Mutating a minibinder against a Caballeronia NUDIX protein

The target is a NUDIX domain-containing protein from an unclassified Caballeronia.

Target sequence: MRVRATVLVVRHDAVLLVRQRGGPWYLPGGEVRHNELVMAAAIRELHEGTGAEASAAAFMWQHVSAQHLHHVFRVAIPADARLFTNPGQGVDEVRWVNIPLLHTMPVTPGTKAILARAAGINGSVGRAPPWANKGFGAGRPADF

Starting minibinder: DEEELKKLIEKRLKEVLEEYKKNNKKPKSVYELFQAFQKFLQKDPSLKERLEKNPGAFNYLFKLMREYLQ

Co-folded model of the target and the binder:
């Protein structure tokens, strides 16, 4: 089973999704490299796939799919961030998708499961999970 | 313990920032600073392992980095 870092970037009721043209939409992310921190992989994959530079990040949970162990991170990007595609990495499209409209589009089962869990934990994907503020006093950044 | 890990994070981040100061440089973003911190961790496997075992510590690290760059 391969280890994947998966990135949840949310603003209000929209989530950042990517895809290869003709394929289903999915959360940004990718394989964790040898000796790479899973948080570092999340930040790297977001940047490589979309051009976005993380301004904050918080671990949420692990999600097991058929082929991957996902480490899911809530990530913030600057409000004025410019987003780019990266066809060389299989990212042909980058889109902010209104979460209520997700049912109208082809989304990978893993992404659906992750988004459903995020919504169930806080009642809305747009809210920081309660555990992000516990233990270290650091909580989520103000831009979440 | 949690307070010990916070102190280690603070100490190691300070060391990364001192490296920038020695070279008359300043990190341009949280993204850049995190990448520098990650490279430092390859020399400190004990801290790397503790961060992997305690995901909440990443939140503290990012808080410190953001405050420094403000």
């Amino acid at each position: 089973m391969r280890v994947r870092a998966t990135v949840l970037v949310v603003r209000h009721d929209a989530v950042l999704l990517v895809r290869q043209r003709g394929g289903p939409w999915y959360l940004p992310g990718g394989e964790v490299r040898h000796n790479e921190l899973v948080m570092a992989a999340a930040i790297r994959e977001l940047h490589e796939g979309t051009g976005a530079e993380a301004s904050a990040a918080a671990f949420m949970w692990q999600h097991v799919s058929a082929q991957h162990l996902h480490h899911v991170f809530r990530v913030a990007i600057p409000a004025d961030a410019r987003l780019f595609t990266n066809p060389g990495q299989g990212v042909d499209e980058v889109r902010w998708v209104n979460i209520p409209l997700l049912h109208t589009m082809p989304v990978t089962p893993g992404t659906k499961a992750i988004l459903a869990r995020a919504a169930g934990i806080n009642g809305s994907v747009g809210r920081a999970p309660p555990w992000a503020n516990k233990g270290f006093g650091a909580g989520r950044p103000a831009d979440f | 313990d949690e307070e010990e890990l916070k102190k280690l994070i603070e100490k190691r981040l300070k060391e990364v920032l001192e490296e920038y100061k020695k070279n008359n440089k300043k990190p341009k973003s949280v993204y850049e600073l995190f990448q520098a911190f990650q490279k430092f961790l390859q020399k400190d496997p004990s801290l790397k392992e503790r961060l992997e075992k305690n995901p909440g510590a990443f939140n503290y690290l990012f808080k410190l980095m953001r405050e420094y760059l403000q």

Every structure and binding outcome here is a computational prediction, and none comes from an experiment.

The first round tries Phe62Gln in the binder's fourth helix, where the phenylalanine rests against the target's Met39, Ile43, Ala56 and Ala57. Should Phe62Gln be adopted, the target is predicted to be held more weakly. The variant has no reliable binding pose to inspect, but a polar amide is probably a poor substitute for a ring among these hydrophobic side chains. The starting sequence remains the working design.

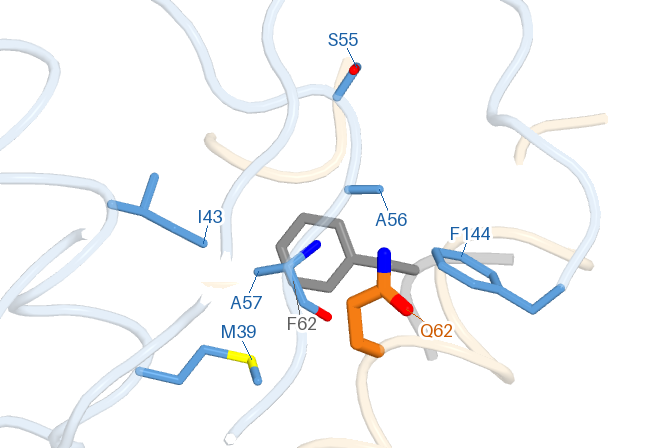
Phe62Gln, with the old side chain in gray, the new one in orange, and target residues including Met39, Ile43, Ala56 and Ala57 in blue. In every panel, a dashed line is a polar contact in that particular model; the text follows the consensus of the predictions, so the two can differ.

Round two replaces the same ring, on the same patch, with Phe62His. Taken on its own, this mutation is predicted to disfavor binding, and it is dropped. Again the binder cannot be placed with confidence. Histidine is aromatic but smaller and more polar, so the patch seems to need hydrophobic bulk more than just a flat ring.

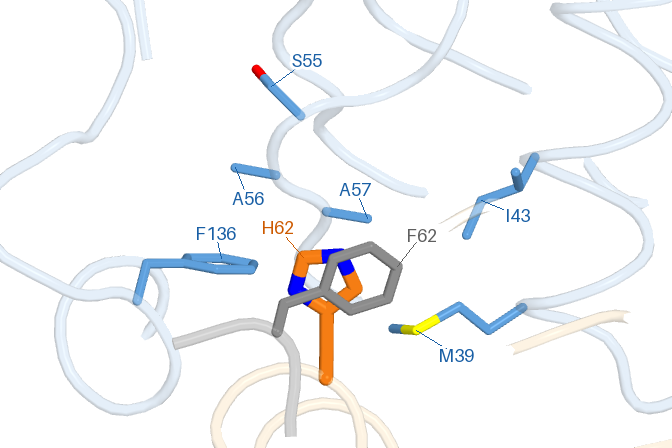
Phe62His beside the target's Met39, Ile43 and Ser55 through Ala57.

Round three makes Val30Pro in the binder's second helix, where valine touches the target's Ser55. In this variant, modelled binding is about as strong as in the working design, so valine stays. Proline touches Ser55 too. It often disrupts helices, but may be tolerated here because it sits near the start of one.

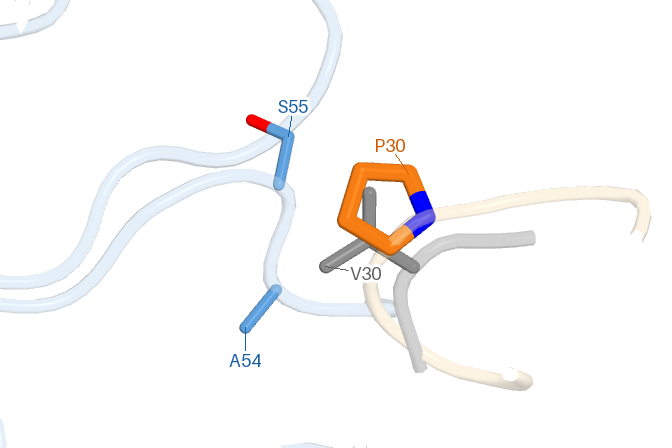
Val30Pro beside the target's Ala54 and Ser55.

Round four tests Leu5Glu, at a first-helix leucine that lies against the target's Phe136. With this mutation, the binder is expected to hold the target more weakly, and leucine is retained. No dependable pose emerges. A charged side chain may suit the target's ring poorly, or it may disturb the packing of the binder's own helices.

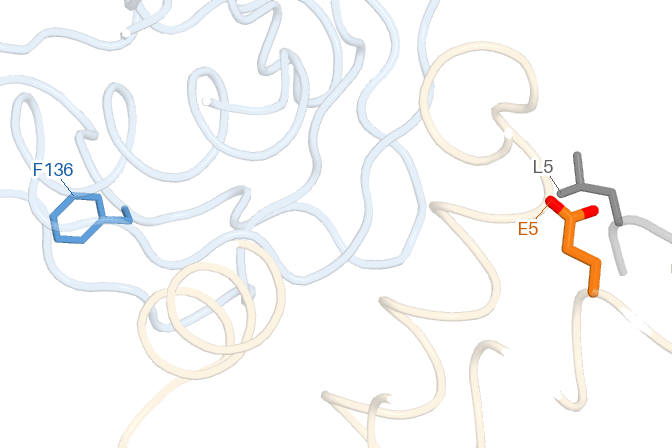
Leu5Glu with the target's Phe136.

Round five brings Phe58Leu to the fourth helix, where the ring contacts the target's Leu37 and Met39. By itself, the mutation appears to favor binding greatly in the predictions, and it enters the working design.

Leucine touches the same two residues, but the binder settles into a different pose. Its Tyr31, Phe34 and Gln38 gain contacts with the target's Arg44, Leu37 and Glu36, respectively, while its Glu2 and Leu5 leave the region around the target's Phe136. A smaller side chain plausibly lets the second helix sit closer. The Leu5 contact is evidently dispensable in this pose.

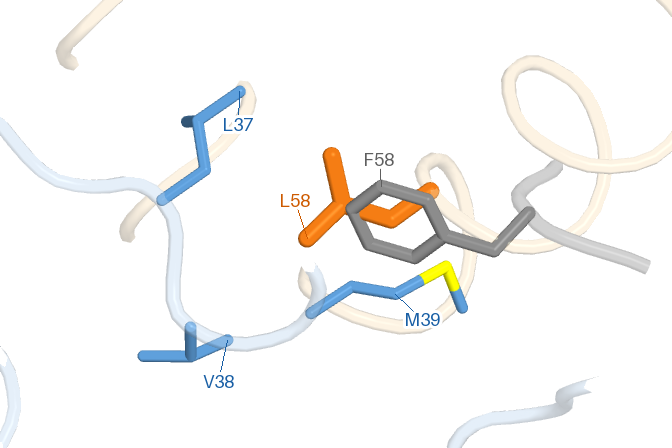
Phe58Leu against the target's Leu37, Val38 and Met39.

Round six pairs Glu52Asn with Asn59Glu. The binder's Glu52, in the third helix, has no stable target contact at this point. Its Asn59, in the fourth, touches the target's Ala58 and Phe59 and hydrogen bonds to the latter's backbone. In the double variant, predicted binding is stronger than in the working design, and both mutations are carried forward.

The pose shifts again. Asn52 hydrogen bonds to the target's backbone at Glu36 and Val38 and nestles against Leu37 and Val38. Glu59 keeps the backbone bond and the Ala58 contact, and the binder's Lys48 gains a bond to the backbone of the target's His34. A short amide is well suited to pairing with exposed backbone, although the gain cannot be assigned to either mutation alone.

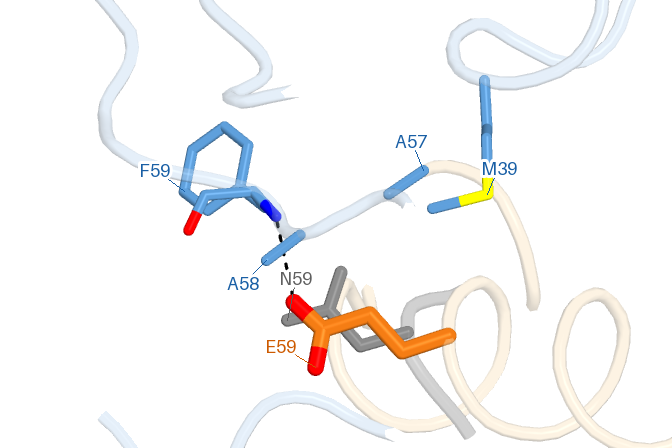
Asn59Glu with the target's Met39, Ala57, Ala58 and Phe59.

Round seven combines Val30Ala and Pro55Ile. The valine now only grazes the target's Ile43 and Ala54, while the proline, at the start of the fourth helix, sits against the target's Phe59. Should both be adopted, the computed hold on the target will be far weaker, so neither is kept.

Ala30 just brushes the target's Ala54. Ile55 reaches the target's Val38 and Phe73 as well as Phe59, but the binder's Asn52 loses its packing against Val38. Isoleucine may crowd that neighbor, or proline may help shape the turn into the helix, though the alanine could also contribute.

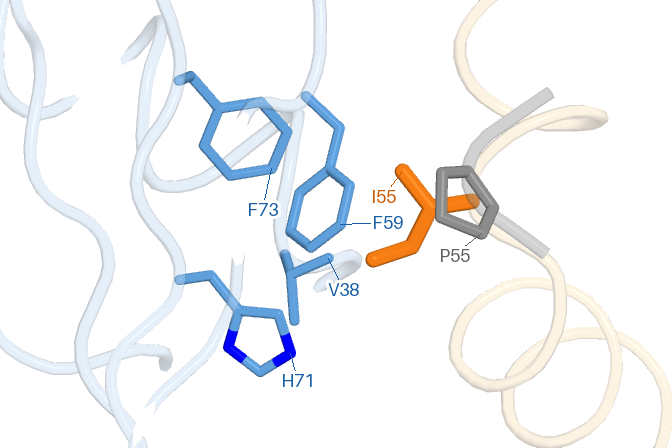
Pro55Ile among the target's Val38, Phe59, His71 and Phe73.

Round eight tries Phe34Met with Lys48Asn. From the second helix, Phe34 covers the target's Leu37, Met39, Ala40 and Ile43. From the third, Lys48 bonds to the target's His34 backbone and touches Asn35. Taken together, the mutations are predicted to be roughly neutral, and the working design is unchanged.

Met34 keeps only Ala40 and Ile43, and Asn48 only Asn35. Other contacts may compensate, including a new hydrogen bond from the binder's Gln38 to the target's Asn35 backbone.

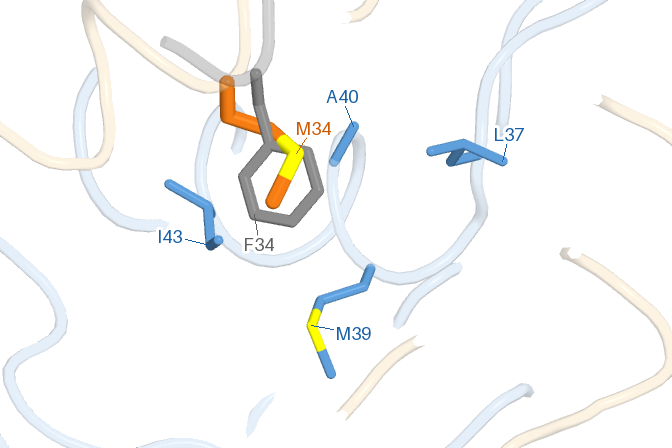
Phe34Met over the target's Leu37, Met39, Ala40 and Ile43.

Round nine makes Asn52His and Glu59Asn. Asn52 grips the target from Glu36 to Val38, while Glu59 meets the target's Ala58 and the backbone of Phe59. In this variant, modelled binding is far weaker than in the working design, and the pair is discarded.

The binder shifts, and His52 touches only the target's Leu37, with no backbone hydrogen bonds. Asn59 still makes its own backbone bond. That suggests the fit of asparagine at binder position 52 matters, but the charge at position 59 disappears too, so the effects remain entangled.

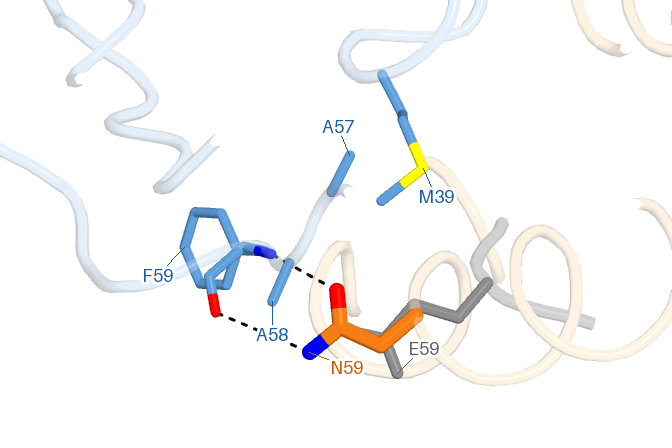
Glu59Asn with the target's Met39, Ala57, Ala58 and Phe59.

Round ten tests Tyr31Arg in the second helix, where tyrosine lies along Ile43, Arg44 and His47 of a target helix. With arginine in place, the target is expected to be held more tightly, and the mutation joins the working design.

Arg31 still touches Ile43 and His47, hydrogen bonds to the histidine, and forms a salt bridge with the target's Glu53. Its advantage is probably that the long stem preserves some packing while the positive tip reaches a negative partner.

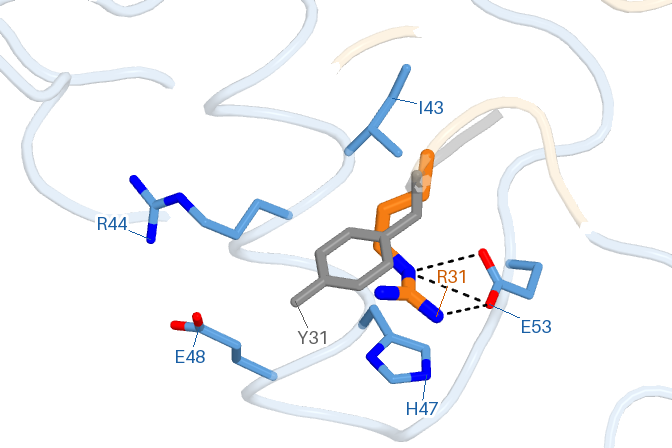
Tyr31Arg with the target's Ile43, Arg44, His47, Glu48 and Glu53.

Round eleven applies Leu58Phe, restoring the original ring where leucine meets the target's Leu37 and Met39. On its own, this is computed to disfavor binding strongly, so leucine stays.

The ring keeps both contacts and adds the target's Val38. However, the binder's Asn52 loses its packing against Leu37 and Val38, and its Lys48 loses a backbone bond. Round five points the same way: a bulky, rigid ring here seems to stop other residues from seating well.

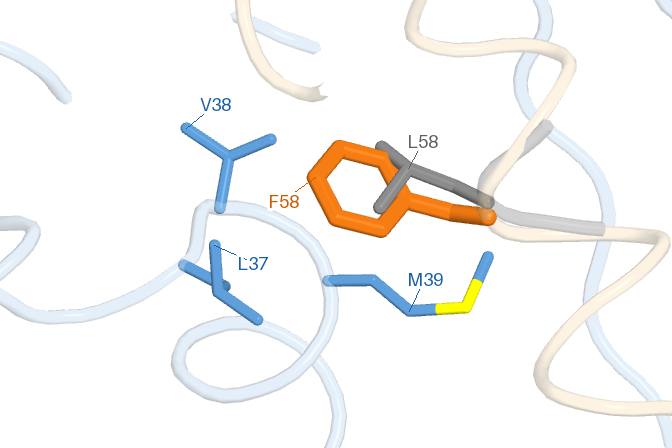
Leu58Phe near the target's Leu37, Val38 and Met39, with the old binder laid onto the new pose.

Round twelve makes Phe34Gly, at the ring spanning the target's Leu37, Met39, Ala40 and Ile43. In the glycine variant, predicted binding is far weaker than in the working design, which keeps phenylalanine. Gly34 makes no lasting contact with the target. It likely leaves bare a hydrophobic surface that methionine could partly cover, and it may also loosen the helix.

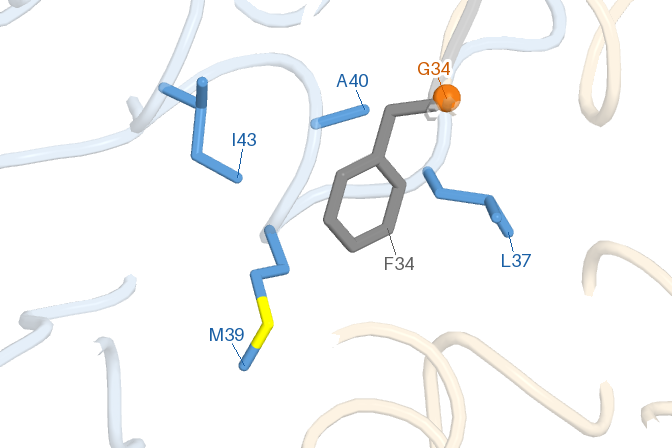
Phe34Gly over the target's Leu37, Met39, Ala40 and Ile43.

Round thirteen joins Glu2Ala in the first helix with Gln42Arg in the second. The old residues only skim the target's Arg140 and Asn35, respectively. Should the pair be adopted, the target is predicted to be held about equally tightly, and it is not taken up. Neither new residue touches the target consistently, and although the binder's Phe62 loses contact with the target's Ile43, these two peripheral positions seem to matter little.

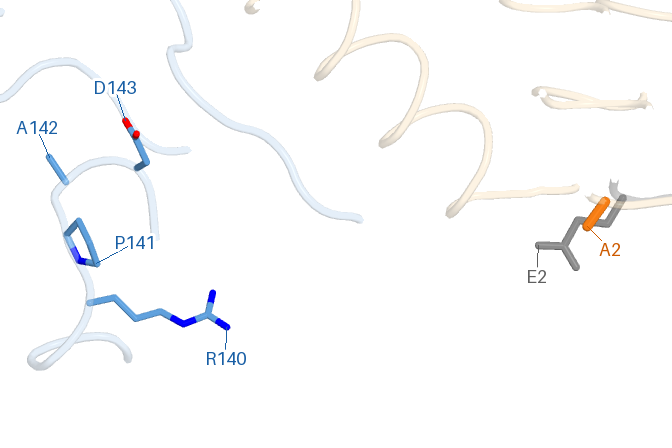
Glu2Ala near the target's Arg140 through Asp143.

Round fourteen tries Glu2Asn with Gln38Tyr. Glu2 has only its glancing contact with the target's Arg140, whereas Gln38, in the second helix, lies against the target's Glu36 and Leu37 and bonds to the Leu37 backbone. Together, the mutations appear to disfavor modelled binding heavily, and both are dropped.

Asn2 has no steady partner. Tyr38 bonds to the target's His34 backbone instead and touches Asn35 and Glu36. The pose moves, costing the binder's Lys48 its bond to His34 and its Arg66 the packing against the target's Ser55. The large ring is the likelier cause, though it is not tested alone.

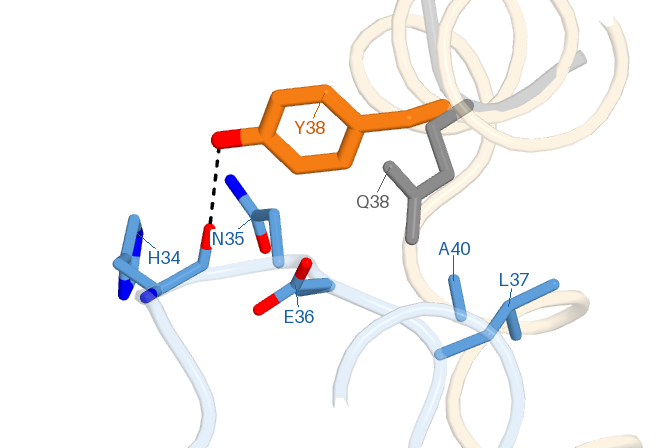
Gln38Tyr alongside the target's His34 through Leu37 and Ala40.

Round fifteen makes Lys48Met, at the lysine that bonds to the target's His34 backbone and touches Asn35. In this variant, computed binding is about as strong as in the working design, so lysine remains. Methionine cannot make that bond, but lies along the target's Asn35, Glu36 and Leu37. Extra packing may offset the loss, or the bond may simply be worth little.

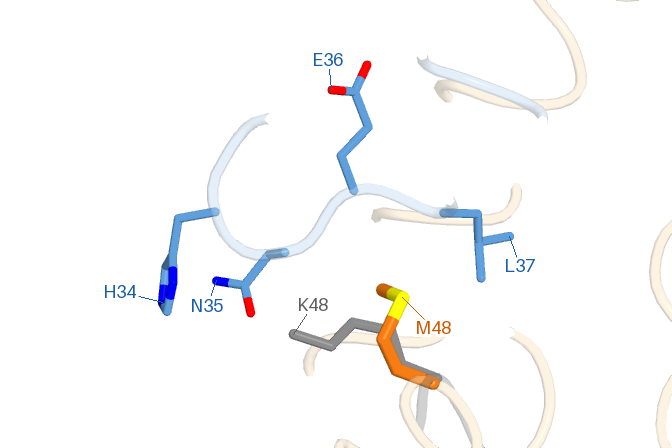
Lys48Met alongside the target's His34 through Leu37.

Round sixteen tests Tyr60Leu, at a fourth-helix position with no regular target contact in the current pose. If it is adopted, the target is expected to be held about as tightly as before, and tyrosine stays. Leu60 picks up the target's Phe136, but this contact, outside the main patch, apparently adds little.

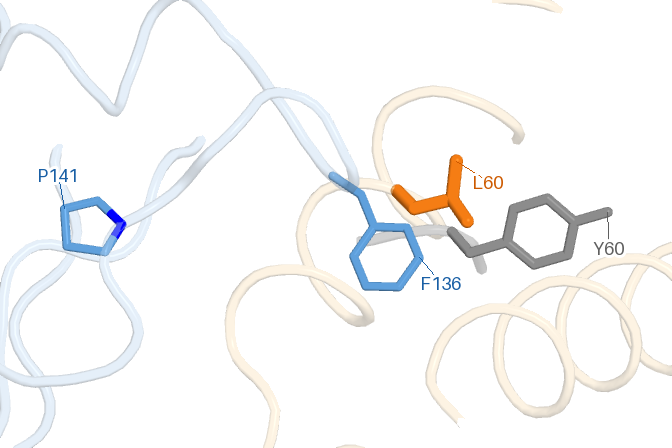
Tyr60Leu near the target's Phe136 and Pro141.

Round seventeen combines Leu58Met and Arg66His in the fourth helix. Leu58 contacts the target's Leu37 and Met39, while Arg66 touches the target's Ser55 and bonds to its backbone. As a pair, the mutations look neutral for predicted binding and are not kept.

Both replacements preserve those contacts, and the binder's Arg31 also reaches the target's Arg44. Unless the two effects cancel, flexible methionine seems to fit where phenylalanine fits poorly.

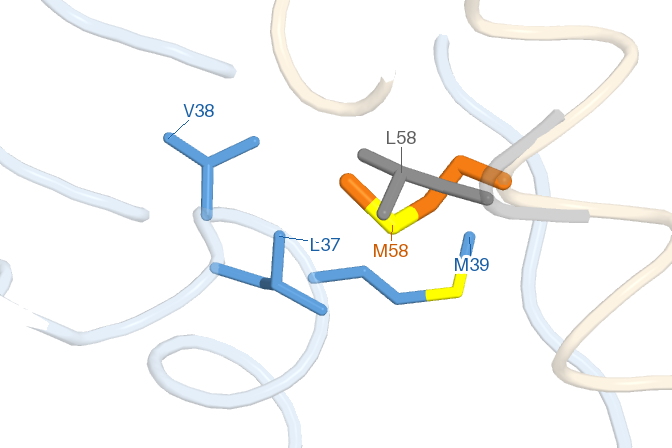
Leu58Met against the target's Leu37, Val38 and Met39.

The best design overall is the one from round ten, carrying Tyr31Arg, Glu52Asn, Phe58Leu and Asn59Glu. It is predicted to bind far better than the starting sequence, and its interface is modelled with confidence.

Final sequence: DEEELKKLIEKRLKEVLEEYKKNNKKPKSVRELFQAFQKFLQKDPSLKERLNKNPGALEYLFKLMREYLQ

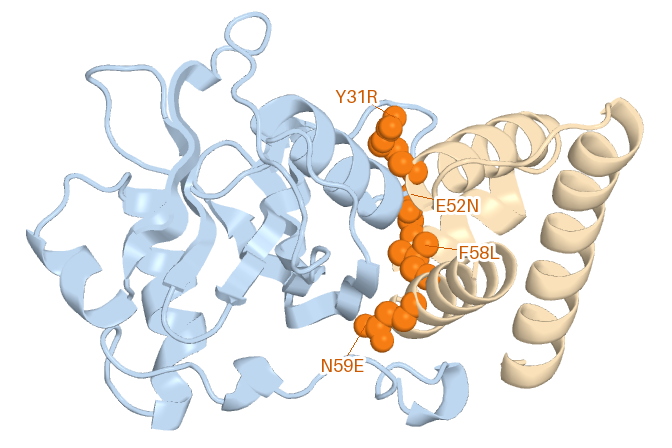
The final complex, with the target in pale blue, the binder in pale orange, and side chains that differ from the start as orange spheres.

The predictions favor a binder that covers the target's hydrophobic Leu37, Met39, Ala40 and Ile43 with side chains of suitable size. That means phenylalanine at binder positions 34 and 62, and leucine at 58. Methionine appears tolerable at 34 or 58, though each is seen only alongside another mutation.

Around that core, they favor polar groups with specific partners. The binder's Arg31 pairs with the target's His47 and Glu53, while its Gln38, Asn52, Glu59 and Arg66 hydrogen bond to target backbone, with Asn52 and Glu59 supported only as a pair. Binder positions 30, 48 and 60 each accept a quite different residue.

They argue against polar replacements at binder position 62, glycine at 34 and phenylalanine at 58, and, less directly, against tyrosine at 38, histidine at 52 and isoleucine at 55. A side chain that touches more of this target can still weaken predicted binding, so the contacts of its neighbors deserve as much attention as its own.